# Editing a nanobody against a Photobacterium DUF1311 protein

The target was a DUF1311 domain-containing protein from Photobacterium: MSKLLTNVTLATAFLVPVFFSYANAAEPAGNSIVVQSCVENQNLDEQGLIHCYQQAEMTAKDQVFNLSGQGEHYKTSINKRCQQLEVQLKSNTTLIKSEKAAKIAACYANGWSNARDEVLNEKY

The starting nanobody, numbered sequentially like the target, was: QVQLVESGGGLVQAGGSLRLSCAASGYISAIFAIGWFRQAPGKEREGVAAMDLVTDQTLYADSVKGRFTISRDKGKNTVYLQMDSLKPEDTATYYCAAQVNYGSPARYRHWGQGTQVTVSS

Every structure and outcome here was computed by structure prediction, and none was measured.

## Isoleucine in place of Gly103, proline in place of Ser104, lysine in place of Arg107

The starting design was our first reference, meaning the best so far. In its CDR3, Gly103 and Ser104 grazed target Arg81, and Arg107 rested on target Pro28. Here's the takeaway: predicted binding held about steady, so the reference stayed. Ile103 met target Arg81 and Cys107, and the loop's backbone added hydrogen bonds to target Asn110 and Asn114. But Lys107 left Pro28 and binder Tyr102 left Arg81, perhaps cancelling those gains.

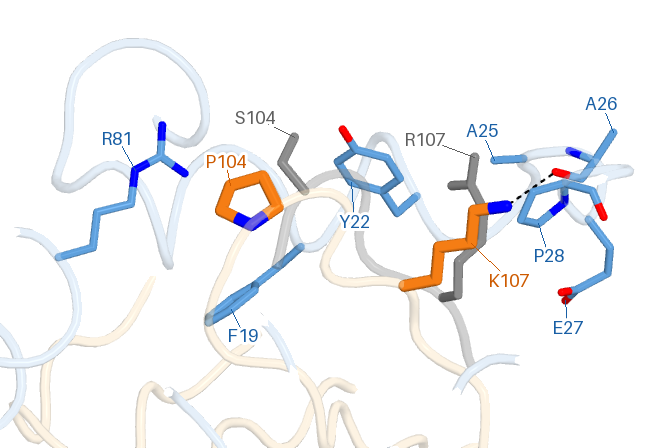
Lysine in place of Arg107 and proline in place of Ser104, near target Pro28 and Arg81, with old side chains gray, new ones orange and target residues blue. In every panel, a dashed line is a polar contact in that particular model; some don't hold up in repeat predictions, and the text doesn't count them.

## Serine in place of Thr55, arginine in place of Ser104, leucine in place of His110

Thr55 lay against target Gln88, Ser104 brushed target Arg81, and His110 hydrogen-bonded to target Gln36. What this candidate did to predicted binding was reduce it. No reliable arrangement emerged, though leucine's inability to replace histidine's hydrogen bond may have contributed.

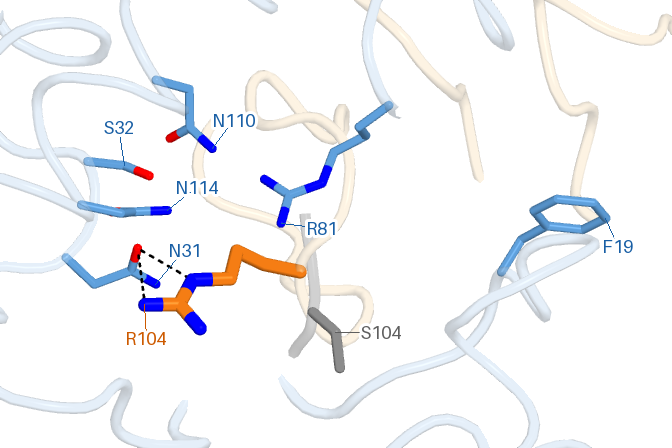
Arginine in place of Ser104, near target Arg81 and Asn114.

## Leucine in place of Ile28, asparagine in place of Asp56, alanine in place of Val100

Val100 sat against target Val39, while Ile28 and Asp56 made only glancing contacts. For modelled binding, these edits were harmful. The complex became uncertain; possibly alanine was too small to cover Val39.

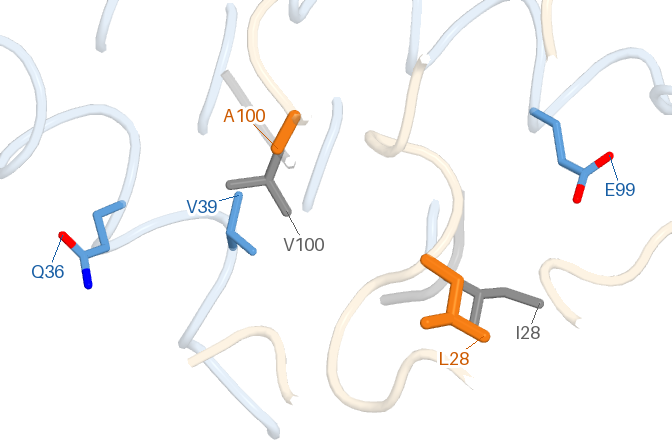
Alanine in place of Val100 and leucine in place of Ile28, near target Val39 and Glu99.

## Tryptophan in place of Ala33, leucine in place of Gln57, phenylalanine in place of Pro105

Ala33 and Gln57 had no consistent partner, and Pro105 skimmed target Phe19. Modelling suggested that the binder lost a great deal of affinity. It could not be placed confidently, so contacts offered no explanation.

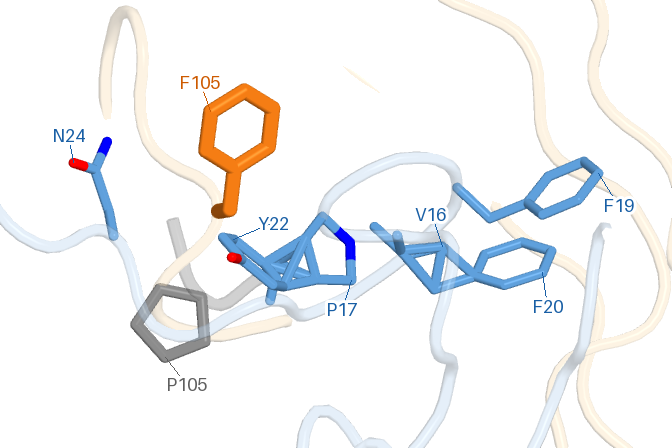
Phenylalanine in place of Pro105, near target Phe19 and Tyr22.

## Threonine in place of Ile28, glycines in place of Ser104 and Pro105

The old residues lightly touched the target's Glu99, Lys103, Arg81 and Phe19. With these edits, the target was expected to find the binder a looser partner. Its position was unresolved, and consecutive glycines may have made CDR3 too flexible.

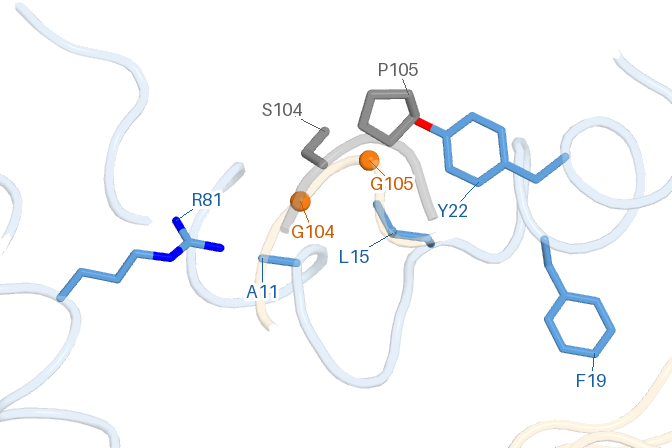
Glycines in place of Ser104 and Pro105, near target Phe19 and Arg81.

## Proline in place of Ala30, methionine in place of Leu53, leucine in place of Gly103

All three had faint contacts, including target Val39, Asn92 and Arg81 respectively. The predicted call: greatly reduced binding. There was no dependable complex to inspect, but proline might have distorted the CDR1 backbone.

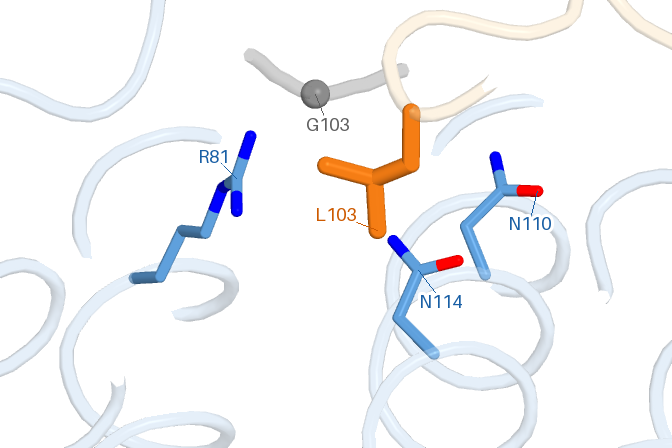
Leucine in place of Gly103, overlaid on the earlier pose near target Arg81 and Asn110.

## Arginine in place of Ser29, glycine in place of Ala33, serine in place of Thr58

Only Ser29 had steady contacts, hydrogen-bonding to target Glu46 and, through its backbone, target Lys103, while touching target Glu99. The takeaway was that predicted binding deteriorated. No clear binding mode remained; despite the nearby glutamates, arginine may have been too long.

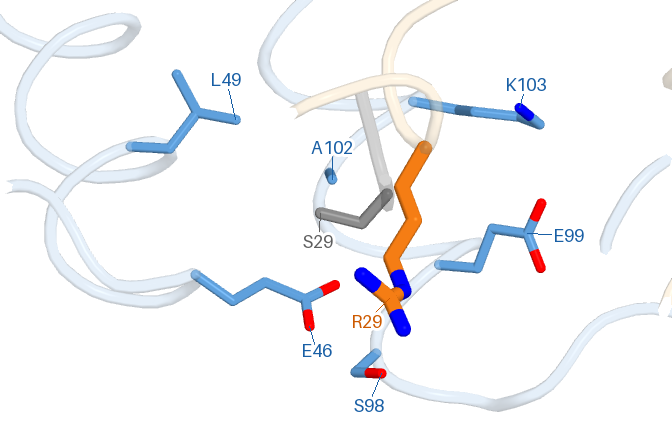
Arginine in place of Ser29, near target Glu46 and Glu99.

## Phenylalanine in place of Tyr27, glycine in place of Val54, tyrosine in place of Leu59

Tyr27 nestled against target Val39 and Leu49 and hydrogen-bonded to the target backbone at Asn41 and Leu44. Val54 lay among target Leu85, Gln88, Leu89 and Lys103, and Leu59 met target Phe20. What this trio did to computed binding was cut it sharply. The placement was unreliable, but losing either the tyrosine hydroxyl or valine's hydrophobic surface could have mattered.

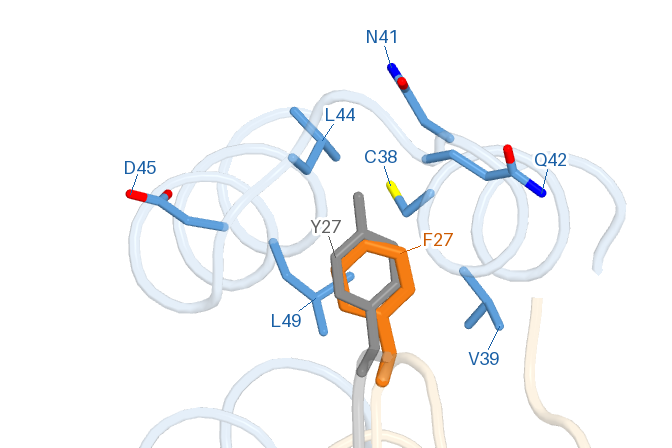
Phenylalanine in place of Tyr27, near target Asn41 and Leu44.

## Tyrosine in place of Asp56, threonine in place of Val100, aspartate in place of Asn101

Asp56 grazed target Asn92 and Thr94, Val100 covered target Val39, and Asn101 brushed target Asn110. For predicted binding, these edits were highly beneficial, and this candidate became the reference.

Tyr56 hydrogen-bonded to Asn92 and leaned on Thr94. Threonine, shaped like valine but carrying a hydroxyl, kept the Val39 contact and added a hydrogen bond to target Gln36, which Asp101 also bonded. Adding polar partners without sacrificing packing probably helped, though no edit could be credited alone.

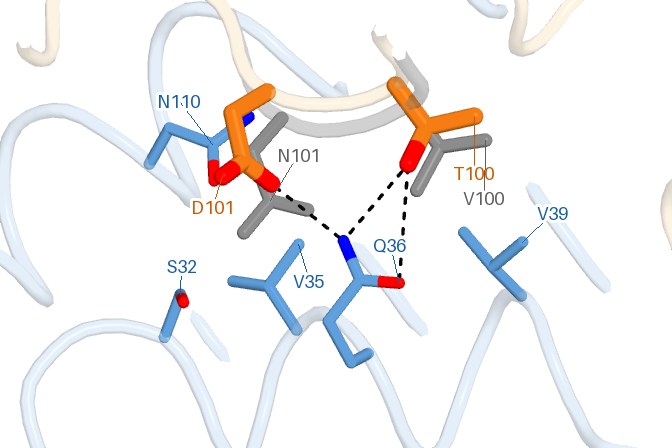
Threonine in place of Val100 and aspartate in place of Asn101, near target Gln36 and Val39.

## Threonine in place of Ile28, aspartate in place of Ser29, arginine in place of Gly103

Ser29 still bonded to target Glu46, while Ile28 and Gly103 skimmed target Lys103 and Arg81. Modelling suggested a large loss of affinity. No trustworthy complex formed. Charge repulsion was plausible, with aspartate near Glu46 and arginine near Arg81.

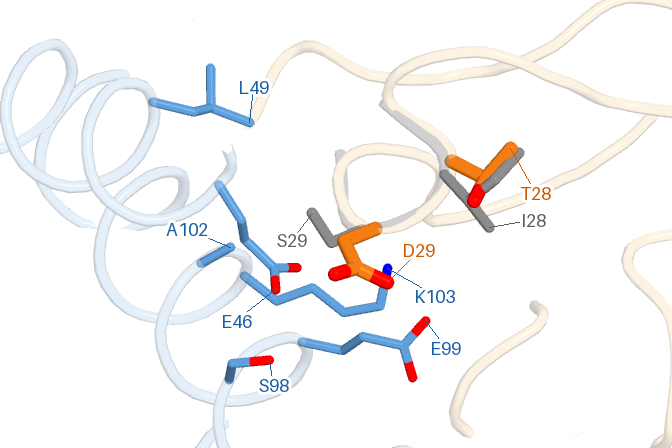
Aspartate in place of Ser29 and threonine in place of Ile28, overlaid on the earlier pose near target Glu46 and Glu99.

## Aspartate in place of Val54, histidine in place of Tyr102, leucine in place of Tyr108

Val54 and Tyr102 shared target Leu85, Tyr102 also met target Arg81 and Cys107, and Tyr108 rested on target Phe19. The target was predicted to find this binder a much looser partner. The geometry was uncertain, but more polar residues probably suited Leu85 poorly.

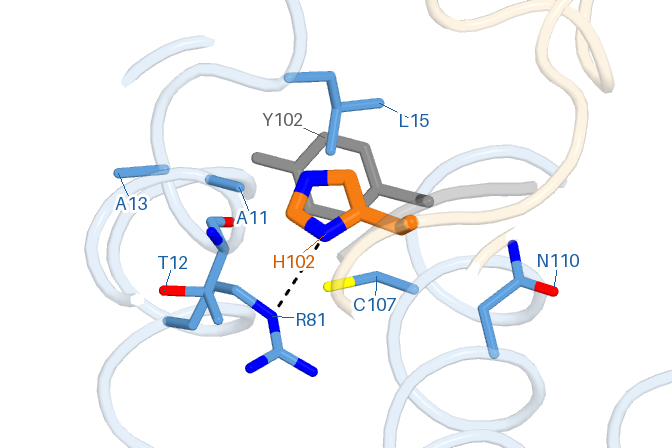
Histidine in place of Tyr102, near target Arg81 and Cys107.

## Isoleucine in place of Gly103, asparagine in place of Pro105, lysine in place of Arg107

Gly103 grazed target Arg81; the other two had no steady partner in this reference. The predicted call: enhanced binding, and all three edits were carried forward.

The binder shifted. Ile103 met target Asn110, Lys107 met target Ala25, Asn105 brushed the target around Tyr22, and binder Tyr102 regained a backbone hydrogen bond to Asn110. Ile103 and Lys107 had also appeared in the neutral first candidate, so Asn105 or the different surrounding sequence may have mattered.

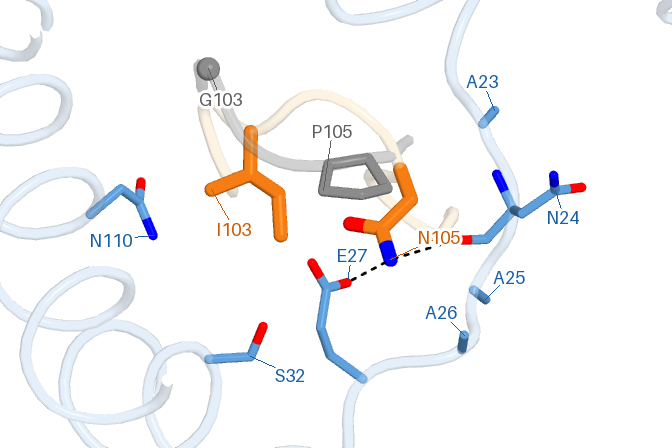
Asparagine in place of Pro105 and isoleucine in place of Gly103, near target Ala23 and Asn110.

## Isoleucine in place of Tyr102, tryptophans in place of Asn105 and Lys107

Tyr102 lay against target Phe19, Arg81, Leu85 and Cys107; Asn105 skimmed target Tyr22, and Lys107 touched target Ala25. The takeaway: predicted binding deteriorated badly. The tryptophans found the target's Pro17 and Ala25 through Pro28, but the binder moved, and its Thr100 and Asp101 lost target Gln36. The added bulk may have displaced more useful contacts.

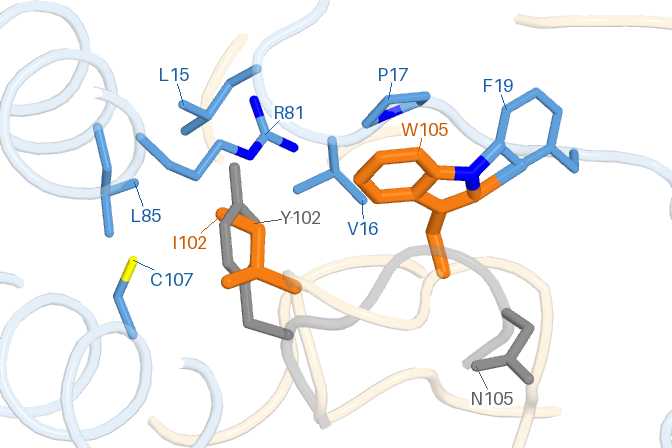
Isoleucine in place of Tyr102 and tryptophan in place of Asn105, near target Leu85 and Pro17.

## Isoleucine in place of Leu59, valine in place of Thr100, phenylalanine in place of Tyr102

Leu59 touched target Leu10, Thr100 bonded to target Gln36, and Tyr102 covered the patch around target Leu85. What this candidate did to modelled binding was reduce it greatly. Phe102 kept much of that packing and Ile59 found target Val18 and Phe20, but in the shifted complex neither Val100 nor binder Asp101 bonded to Gln36. Either missing hydroxyl could have contributed.

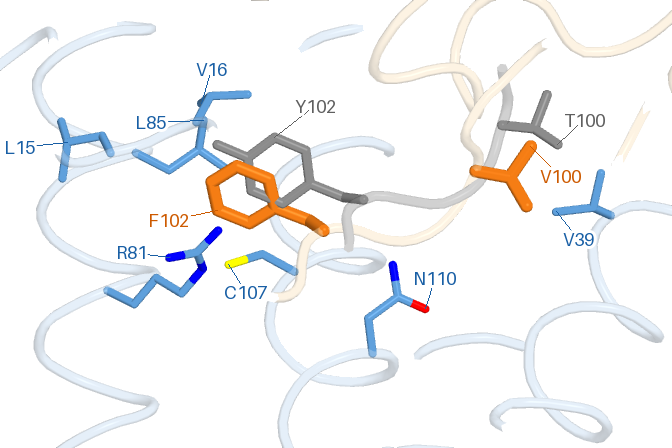
Phenylalanine in place of Tyr102 and valine in place of Thr100, near target Leu85 and Val39.

## Phenylalanines in place of Tyr27 and Leu53, methionine in place of Tyr102

Tyr27 bonded to the target backbone, Leu53 grazed target Leu95, and Tyr102 reached from target Phe19 to Cys107. For predicted binding, these edits were very harmful. The binder moved, Phe27 lacked the hydrogen bonds, and Met102 retained only target Leu85 and Cys107. Phe53 still made little contact, so the lost tyrosines seemed likelier causes.

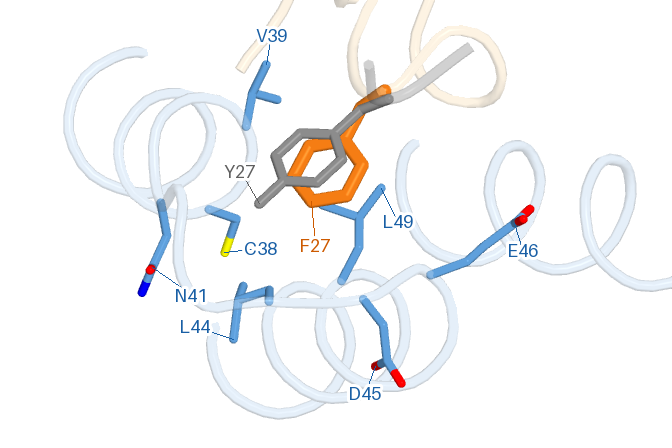
Phenylalanine in place of Tyr27, near target Val39 and Leu44.

## Asparagine in place of Tyr27, isoleucine in place of Leu59, tryptophan in place of Asp101

Tyr27 lay between target Val39 and Leu49, Leu59 met target Leu10, and Asp101 bonded to target Gln36 and Asn110. Modelling suggested that the binder lost affinity. In a shifted complex, Asn27 still bonded to the target backbone but packed only against Leu49, while Trp101 traded hydrogen bonds for packing. Reduced burial at position 27 and lost Gln36 bonds were plausible costs.

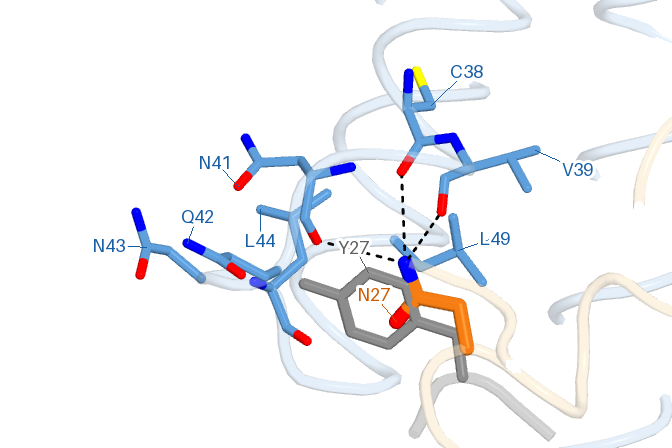
Asparagine in place of Tyr27, near target Cys38, Val39 and Asn41.

## Phenylalanine in place of Tyr27, histidine in place of Ser29, glycine in place of Ala30

Tyr27 held target Asn41 and Leu44, Ser29 held target Glu46 and Lys103, and Ala30 brushed target Tyr53. The target was expected to find this binder a far looser partner. His29 kept Glu46, but Phe27 moved toward target Tyr53 and Ala106, and binder Gln1 lost its backbone bond to target Val39. CDR1 had apparently slipped its anchor.

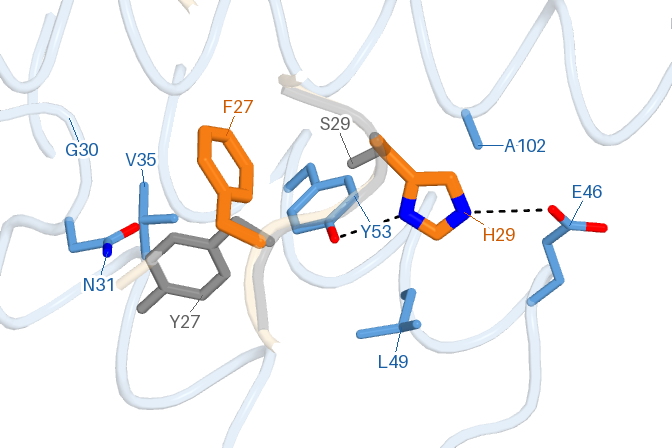
Phenylalanine in place of Tyr27 and histidine in place of Ser29, near target Glu46 and Tyr53, with the old binder overlaid on the new pose.

## Aspartate in place of Tyr56, valine in place of Thr100, proline in place of Asn105

These edits restored starting residues where Tyr56 bonded to target Asn92, Thr100 bonded to target Gln36, and Asn105 grazed target Tyr22. The predicted call: much weaker binding. No convincing arrangement survived, suggesting that at least one of the replaced residues was important.

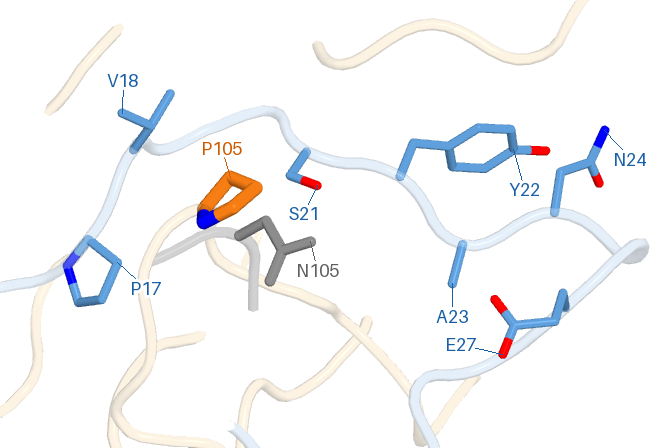
Proline in place of Asn105, near target Tyr22 and Glu27.

## What this target wanted from a binder

The best design carried Tyr56, Thr100, Asp101, Ile103, Asn105 and Lys107. It was predicted to bind far better than the start, with moderate confidence in its interface: QVQLVESGGGLVQAGGSLRLSCAASGYISAIFAIGWFRQAPGKEREGVAAMDLVTYQTLYADSVKGRFTISRDKGKNTVYLQMDSLKPEDTATYYCAAQTDYISNAKYRHWGQGTQVTVSS

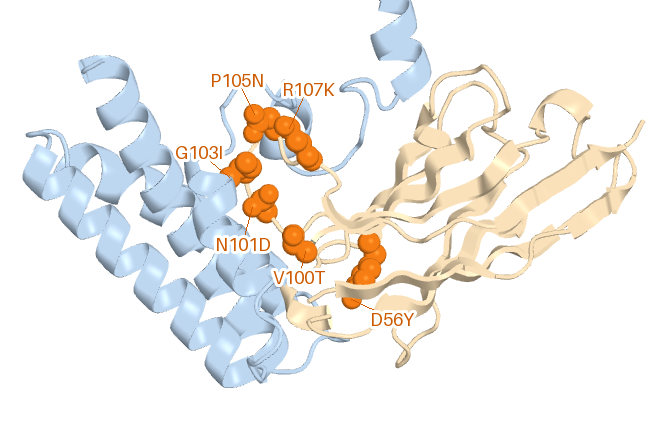
The final complex, with the target pale blue, the binder pale orange and changed side chains as orange spheres.

Because edits came in groups, these preferences remained inferences. In CDR1, the predictions favored Tyr27, offering both a ring and a hydroxyl to the target around Val39 and Leu44, and small, neutral Ser29 beside target Glu46. In CDR2, they favored hydrophobic Val54 against target Leu85 and Leu89, with Tyr56 reaching target Asn92. In CDR3, they favored compact hydrogen-bonding residues at 100 and 101 facing target Gln36, and Tyr102 against target Leu85 and Cys107.

They disfavored candidates that replaced binder Tyr27 or Tyr102, put charge or bulk at 29, shrank or charged 54, or brought large aromatics to 101 or 105. Fresh packing elsewhere did not rescue candidates that lost the bonds from 100 and 101 to target Gln36.